Minibinder variants against papillomavirus protein E6

The binder covers a surface of papillomavirus protein E6 built from helices, strands and loops, where hydrophobic patches lie among arginine and lysine side chains. All structures and outcomes here are computed, so even a believable effect on binding remains an unmeasured prediction.

Target sequence: MAEVCPVRLDDFCNYYCVSLFDLSLPCIFCKFICDLQDLASFHLKRLSIVWRSGNPFICCRKCVRLSALYEAENYCVCVVKASALEGLLHKSLQSITIRCLCCYQLLDLCEKLDCCVRDENFSLVRGTWRGPCRTCISK

Starting minibinder, 88 residues: NSFEEPVKDVVDEMLNPGEKEPTDKELQARYLMSEMRREIKGASSKKEAKRIIKRRFPNMPDLREKIEEIVFGGISFEREVEEARKLL

A model of the two together, with the target as the first chain:
Amino acid sequence: MAEVCPVRLDDFCNYYCVSLFDLSLPCIFCKFICDLQDLASFHLKRLSIVWRSGNPFICCRKCVRLSALYEAENYCVCVVKASALEGLLHKSLQSITIRCLCCYQLLDLCEKLDCCVRDENFSLVRGTWRGPCRTCISK
Amino acid sequence: NSFEEPVKDVVDEMLNPGEKEPTDKELQARYLMSEMRREIKGASSKKEAKRIIKRRFPNMPDLREKIEEIVFGGISFEREVEEARKLL
């Protein structure tokens, strides 16, 4: 049986035979229709479609940022030095999923290593790790 | 900005469930206490040590209180790990 509610944006487009350029999905938070840049950002960040009453929603870039900051402010459990994370989890940095504290961009290995060199911190937010991505550092 | 949907539920669905790190609570407590103990060892004052503890555990006041009792009360490392494990 094919998946009834695809959670990946590319799977959604393939299942319903629609182009990303023609896709109109609302933001789960603000309810406005997301533009192409919102759709591309959502997909590149590997975020999952949120289904409500059979209707698909994504999250626009503004609401991604607002919800990410809300989560970090209210649910951060602990803050550890980036250089300590491998020892803490007994995993390589490459294998540890870390998302940006502000925008949920997945950190690549270079960004994780940069955090270690710069003596930055990683934050544990409800069981997932957050750090600064290169875009948010430069702000 | 107001949210009509519970942010917590949406974020859980938007961020894949497999991204949550399953950790042994004892192991996690050992490494977190070891890291914090190293940082506090470099602190110039008790006030600075308390600030470090708050920075490392911003939303866990019960854990911070226990850590302060342990660090300033001279409790053994193994006791410190046990207390942290209970609160994580």
């Amino acid at each position: 049986m094919a998946e009834v509610c695809p959670v990946r944006l590319d799977d959604f487009c393939n299942y319903y035979c629609v182009s990303l350029f023609d896709l109109s999905l609302p933001c789960i938070f603000c309810k406005f229709i997301c533009d192409l840049q919102d759709l591309a950002s959502f997909h590149l960040k590997r975020l999952s479609i949120v289904w409500r009453s059979g209707n698909p929603f994504i999250c626009c870039r503004k609401c991604v940022r607002l919800s990410a900051l809300y989560e970090a402010e209210n649910y951060c459990v602990c803050v550890v030095k980036a250089s300590a994370l491998e020892g803490l989890l007994h995993k390589s940095l490459q294998s540890i999923t870390i998302r940006c504290l502000c925008c949920y961009q997945l950190l690549d290995l270079c960004e994780k290593l940069d955090c270690c060199v710069r003596d930055e911190n990683f934050s544990l937010v409800r069981g997932t790790w957050r750090g600064p991505c290169r875009t948010c550092i430069s702000k | 900005n107001s949210f009509e949907e519970p942010v917590k539920d949406v974020v859980d669905e938007m961020l894949n469930p497999g991204e949550k790190e399953p950790t042994d609570k004892e192991l996690q407590a050992r490494y977190l206490m070891s890291e914090m103990r190293r940082e506090i060892k470099g602190a110039s004052s008790k006030k600075e040590a308390k600030r470090i503890i708050k920075r490392r555990f911003p939303n866990m006041p019960d854990l911070r209180e226990k850590i302060e009792e342990i660090v300033f009360g001279g409790i053994s490392f193994e006791r410190e790990v046990e207390e942290a494990r209970k609160l994580l």

The binder's first helix lays Val7, Val10, Met14 and Leu15 across target residues including Ile28, Phe29, Cys59, Tyr70 and Tyr104. The following loop forms salt bridges with target Lys91 and Arg99, and the second helix reaches target Leu88. Each round mutates the binder and compares it with the baseline, the best design so far. Mutations carry forward only when their variant becomes the baseline.

1. K8Y replaces a first-helix lysine that lies against target Arg126 and hydrogen-bonds to it through the backbone. The variant comes out about level in the prediction. Tyr8 keeps those contacts, adds a hydrogen bond to Arg126 and reaches target Tyr75, all without evident benefit.

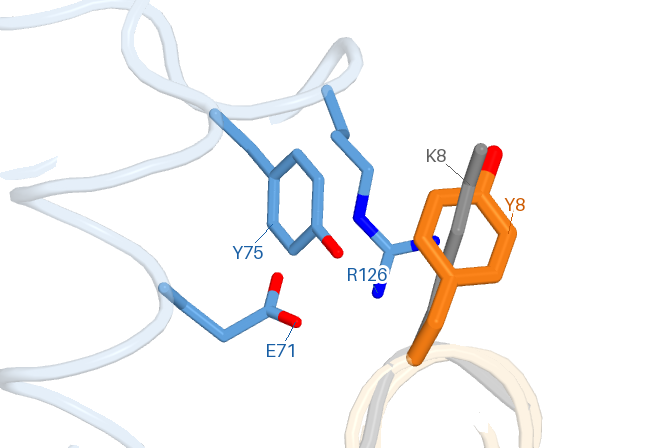
K8Y beside target Glu71, Tyr75 and Arg126, with the old side chain gray, the new one orange and target residues blue. Throughout, dashed lines are the polar contacts of just the one model drawn; the text counts only contacts that most of the models share.

2. R56Y changes a third-helix arginine that has no lasting contact with E6. The prediction is essentially unchanged. Tyr56 only grazes target Val77, Cys78 and Val79, probably burying too little of its ring to matter.

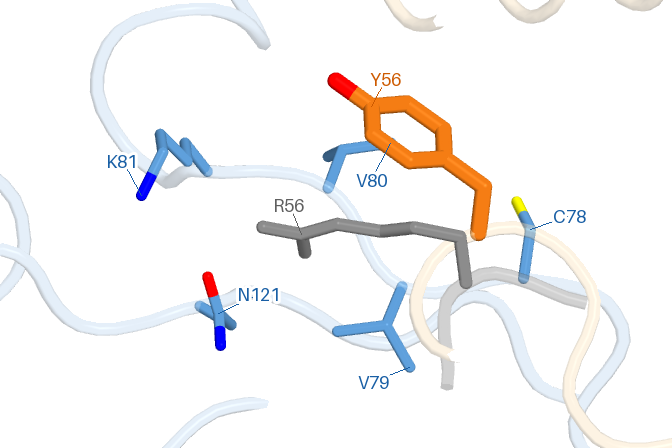
R56Y near target Cys78, Val79, Val80 and Lys81.

3. P6L and N59G alter a first-helix proline and an asparagine in the loop after the third helix, neither in regular contact with E6. Together they are expected to make little difference. Neither new residue settles against the target, the binder shifts position, and its Glu5 loses a salt bridge to target Arg52.

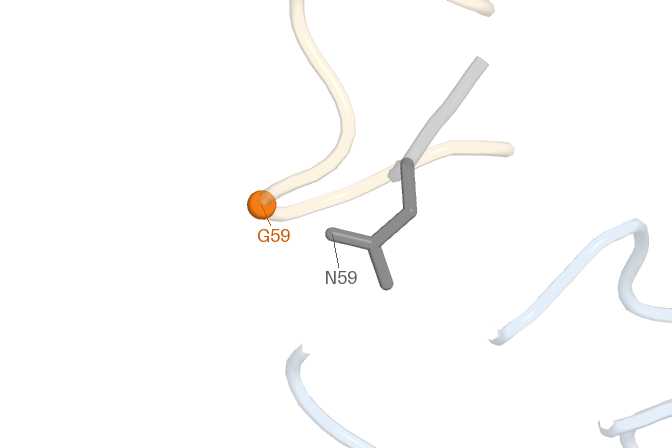
N59G, with the old binder laid onto the new pose and no target residue near enough to draw.

4. T23V, in the loop after the first helix, is paired with R56Y; neither old residue consistently touches E6. The pair comes out ahead in the prediction and becomes the baseline. Val23 rests on target Leu89, binder Glu21 gains a hydrogen bond to the backbone of target Thr97, and Tyr56 again only skims the surface. Since R56Y alone changes little, the valine's hydrophobic contact is the likelier cause.

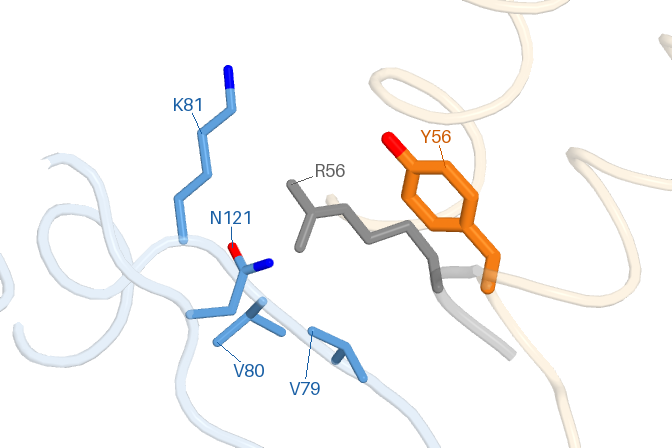
R56Y near target Val79, Val80, Lys81 and Asn121.

5. K8E and E13K reverse two first-helix charges, where Lys8 contacts target Arg126 and Glu13 touches target Val50 and pairs with Arg52. The predicted result is roughly a tie. Glu8 hydrogen-bonds to target Tyr75 but approaches the negative Glu71, while Lys13 keeps the Val50 contact without the salt bridge. Gains and losses may cancel.

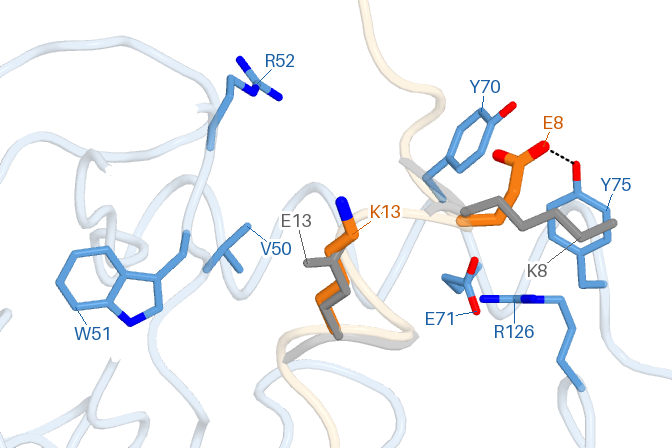
K8E and E13K with target Val50, Arg52, Glu71, Tyr75 and Arg126.

6. N59K replaces the loop asparagine, which in this baseline hydrogen-bonds to the backbone of target Cys76. It is expected neither to help nor to hurt. Lys59 forms a salt bridge with target Glu73 while binder Pro58 leaves Cys76, apparently an even trade.

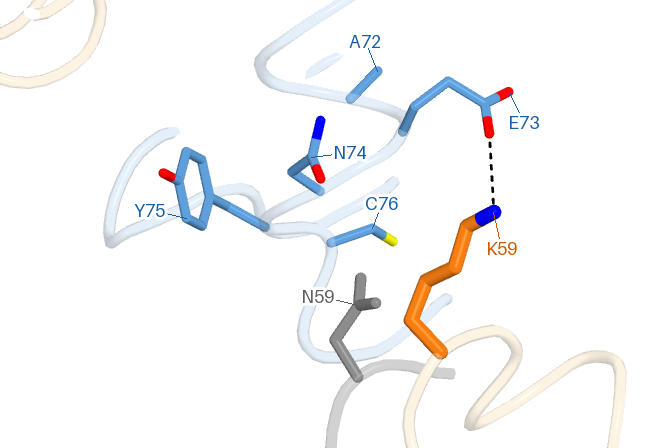
N59K beside target Glu73, Asn74 and Cys76.

7. P6L is combined with E19D. Pro6 has no stable partner, while loop residue Glu19 touches target Thr97 and pairs with Arg99. The combination is expected to help, and both mutations join the baseline. Leu6 meets target Phe29, the shorter Asp19 keeps both contacts, and binder Phe3 and Glu4 reach target Tyr70, although Glu5 loses its salt bridge. Better coverage of the aromatic patch may explain the gain, but neither mutation is isolated, and Leu6 makes no such contact in round 3.

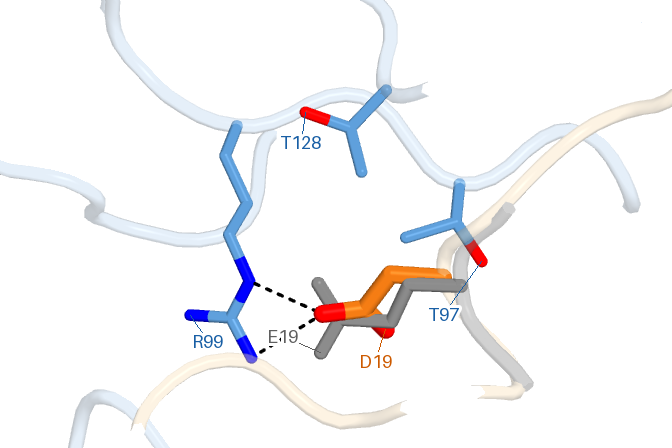
E19D with target Thr97, Arg99 and Thr128.

8. L27P changes a second-helix leucine resting on target Leu88, and F57E a loop phenylalanine brushing target Val77. The variant falls far behind in the prediction, with no reliable placement on E6. Proline may break the helix, and glutamate may be unsuited to nonpolar surroundings, but their effects cannot be separated.

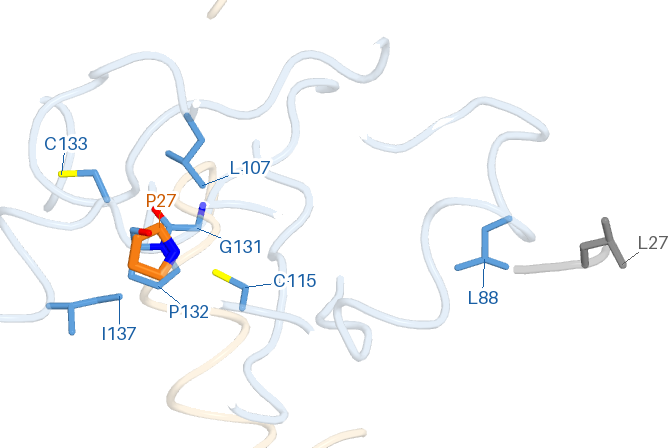
L27P laid onto the earlier design's pose, with target residues including Leu88, Leu107 and Cys115.

9. D19L and D24A remove two loop acids: Asp19, paired with target Arg99, and Asp24, lightly touching target Leu88. This pair is expected to hurt. Leu19 merely grazes target Thr97, Ala24 holds no contact, and binder Asn16 loses its hydrogen bonds to target Arg46 and Ser48. Losing these bonds and the salt bridge plausibly accounts for the decline.

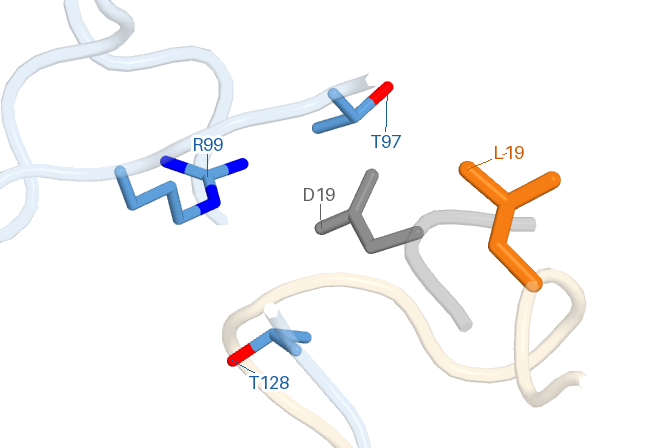
D19L with target Thr97, Arg99 and Thr128.

10. Y31V replaces a second-helix tyrosine that spans target Val80, Ala84 and Leu88. The prediction puts it behind the baseline. Val31 reaches only Leu88, and although binder Gln28 and Leu32 pick up nearby contacts, valine seems too small to cover this hydrophobic patch.

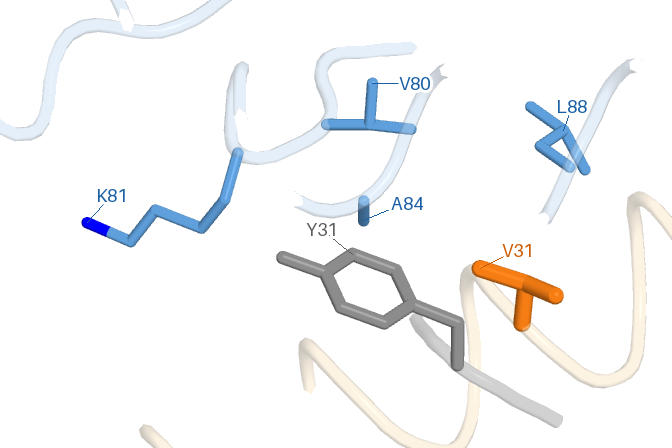
Y31V facing target Val80, Lys81, Ala84 and Leu88.

11. F3M changes a first-helix ring lying on target Phe29, Leu66, Ser67 and Tyr70, and L32W a second-helix leucine on target Cys78. The variant comes out behind in the prediction. Trp32 adds contact with target Val80 and a hydrogen bond to the Val79 backbone, but Met3 finds no lasting partner and binder Leu6 leaves Phe29. Losses around the first helix may outweigh the gains, though neither mutation is tested alone.

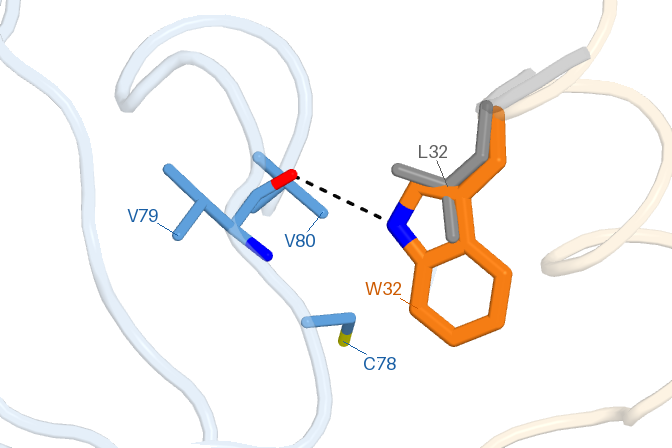
L32W beside target Cys78, Val79 and Val80.

12. N59G removes the asparagine side chain, with Asn59 now touching target Asn74 and hydrogen-bonding to the backbones of Glu73, Asn74 and Cys76. It comes out far ahead in the prediction and becomes the baseline. Gly59 bonds backbone to backbone with Cys76, binder Pro58 gains target Val79, and binder Met60 gains target Tyr75 and Cys76. Glycine's flexibility probably lets the loop fit more closely. This seems to depend on context, since round 3 shows no benefit with the same mutation in a shifted pose.

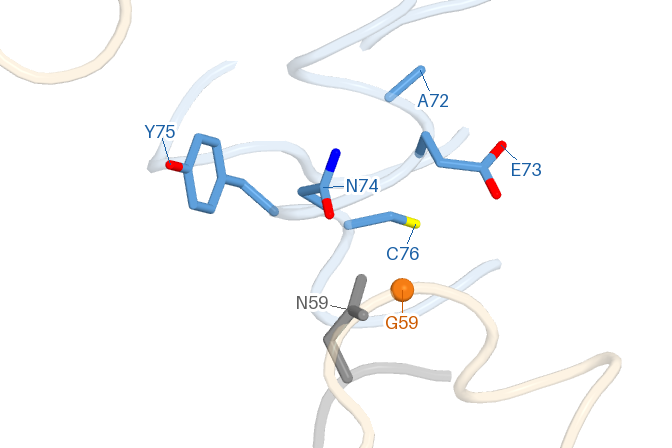
N59G beside target Glu73, Asn74, Tyr75 and Cys76.

13. K8E and Y56R change a lysine contacting target Tyr75 and Arg126 and a tyrosine whose backbone bonds to that of target Val79. The prediction hardly moves. Glu8 adds a hydrogen bond to Tyr75, and Arg56 adds one to Val79 but sits near the target's positive Lys81. Both positions keep their backbone bonds, which may explain the tolerance.

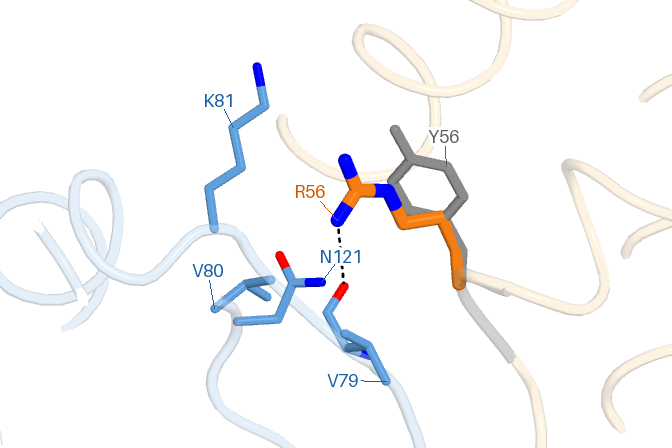
Y56R near target Val79, Val80 and Lys81.

14. N16A replaces a loop asparagine hydrogen-bonded to target Arg46 and Ser48, and Q28V a second-helix glutamine skimming target Val77, Cys78, Leu88 and Leu124. Variant and baseline finish about even in the prediction. Ala16 and Val28 make only glancing contacts, and some first-helix contacts rearrange. The asparagine's bonds appear dispensable here.

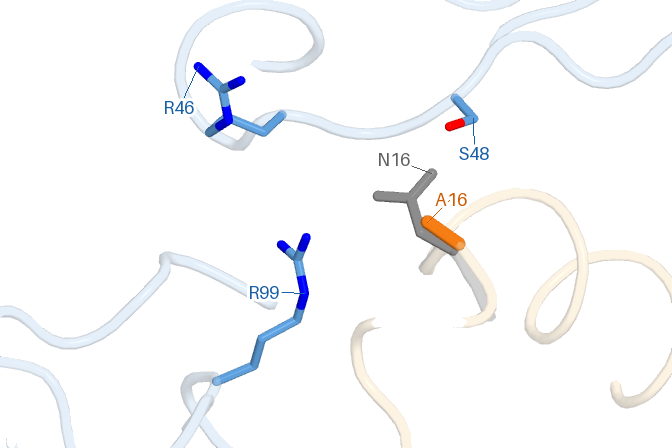
N16A with target Arg46, Ser48 and Arg99.

15. D19L alone replaces the aspartate that touches target Thr97 and pairs with Arg99. The mutation is expected to hurt. Leu19 makes no lasting contact, and nothing else changes at the interface. This points to the salt bridge, which both glutamate and aspartate supply, and suggests that D19L suffices to explain round 9.

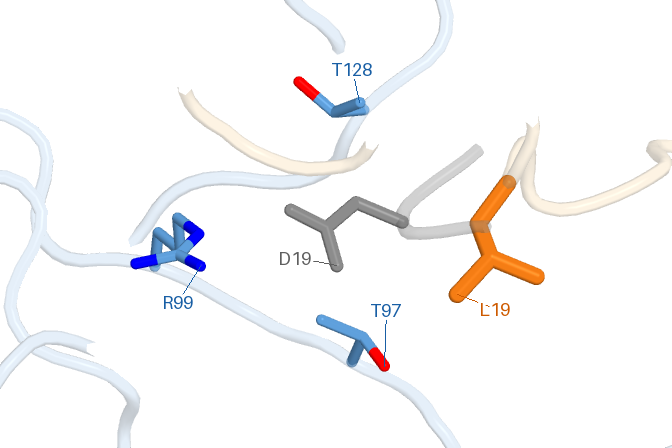
D19L near target Thr97, Arg99 and Thr128.

16. K8V replaces the lysine contacting target Tyr75 and Arg126, and F57Y the loop phenylalanine now resting on target Cys78. In the prediction, the pair lands far behind. Val8 keeps the lysine's contacts, but Tyr57 only brushes target Val77, binder Met60 and Leu63 lose target Cys76 and Val77 respectively, and binder Asp12 nears the like-charged target Glu71. The added hydroxyl may unsettle the loop, though valine's poor fit to helices could also contribute.

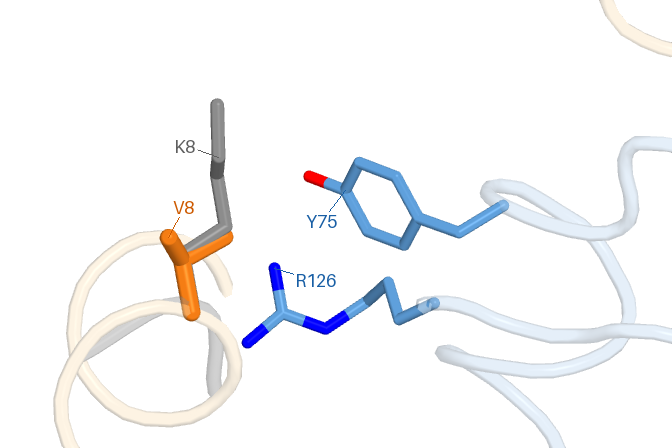
K8V beside target Tyr75 and Arg126.

The best design overall is that of round 12, carrying P6L, E19D, T23V, R56Y and N59G. It comes out far ahead of the start in the prediction, with a confidently modelled interface.

Final sequence: NSFEELVKDVVDEMLNPGDKEPVDKELQARYLMSEMRREIKGASSKKEAKRIIKRYFPGMPDLREKIEEIVFGGISFEREVEEARKLL

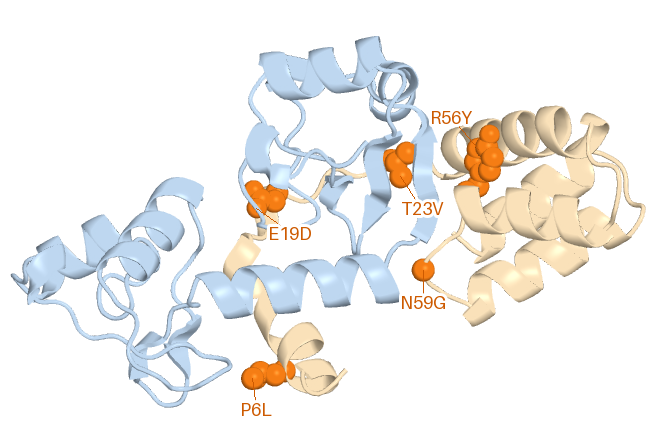
The final complex, with E6 pale blue, the binder pale orange and side chains that differ from the start as orange spheres.

The predictions favor a binder that covers several hydrophobic patches on E6. Binder Phe3, Leu6, Val7 and Val10 surround target Phe29, while binder Met14 and Leu15 meet target Tyr104. Around target Leu88 and Leu89, the preference is for nonpolar side chains at binder positions 23 and 27 and a large ring at 31. Along target residues 75 to 79, it is for a close-fitting binder loop, with Gly59 bonding through its backbone among Phe57, Pro58 and Met60.

Binder acids at 9, 12, 13, 19 and 21 complement the target's positive charges, with the clearest support for an acid at 19 facing target Arg99. Binder positions 8, 13, 16, 28 and 56 tolerate some change. The predictions argue against leucine at 19 and valine at 31, and, as pairs, against F3M with L32W and especially L27P with F57E or K8V with F57Y.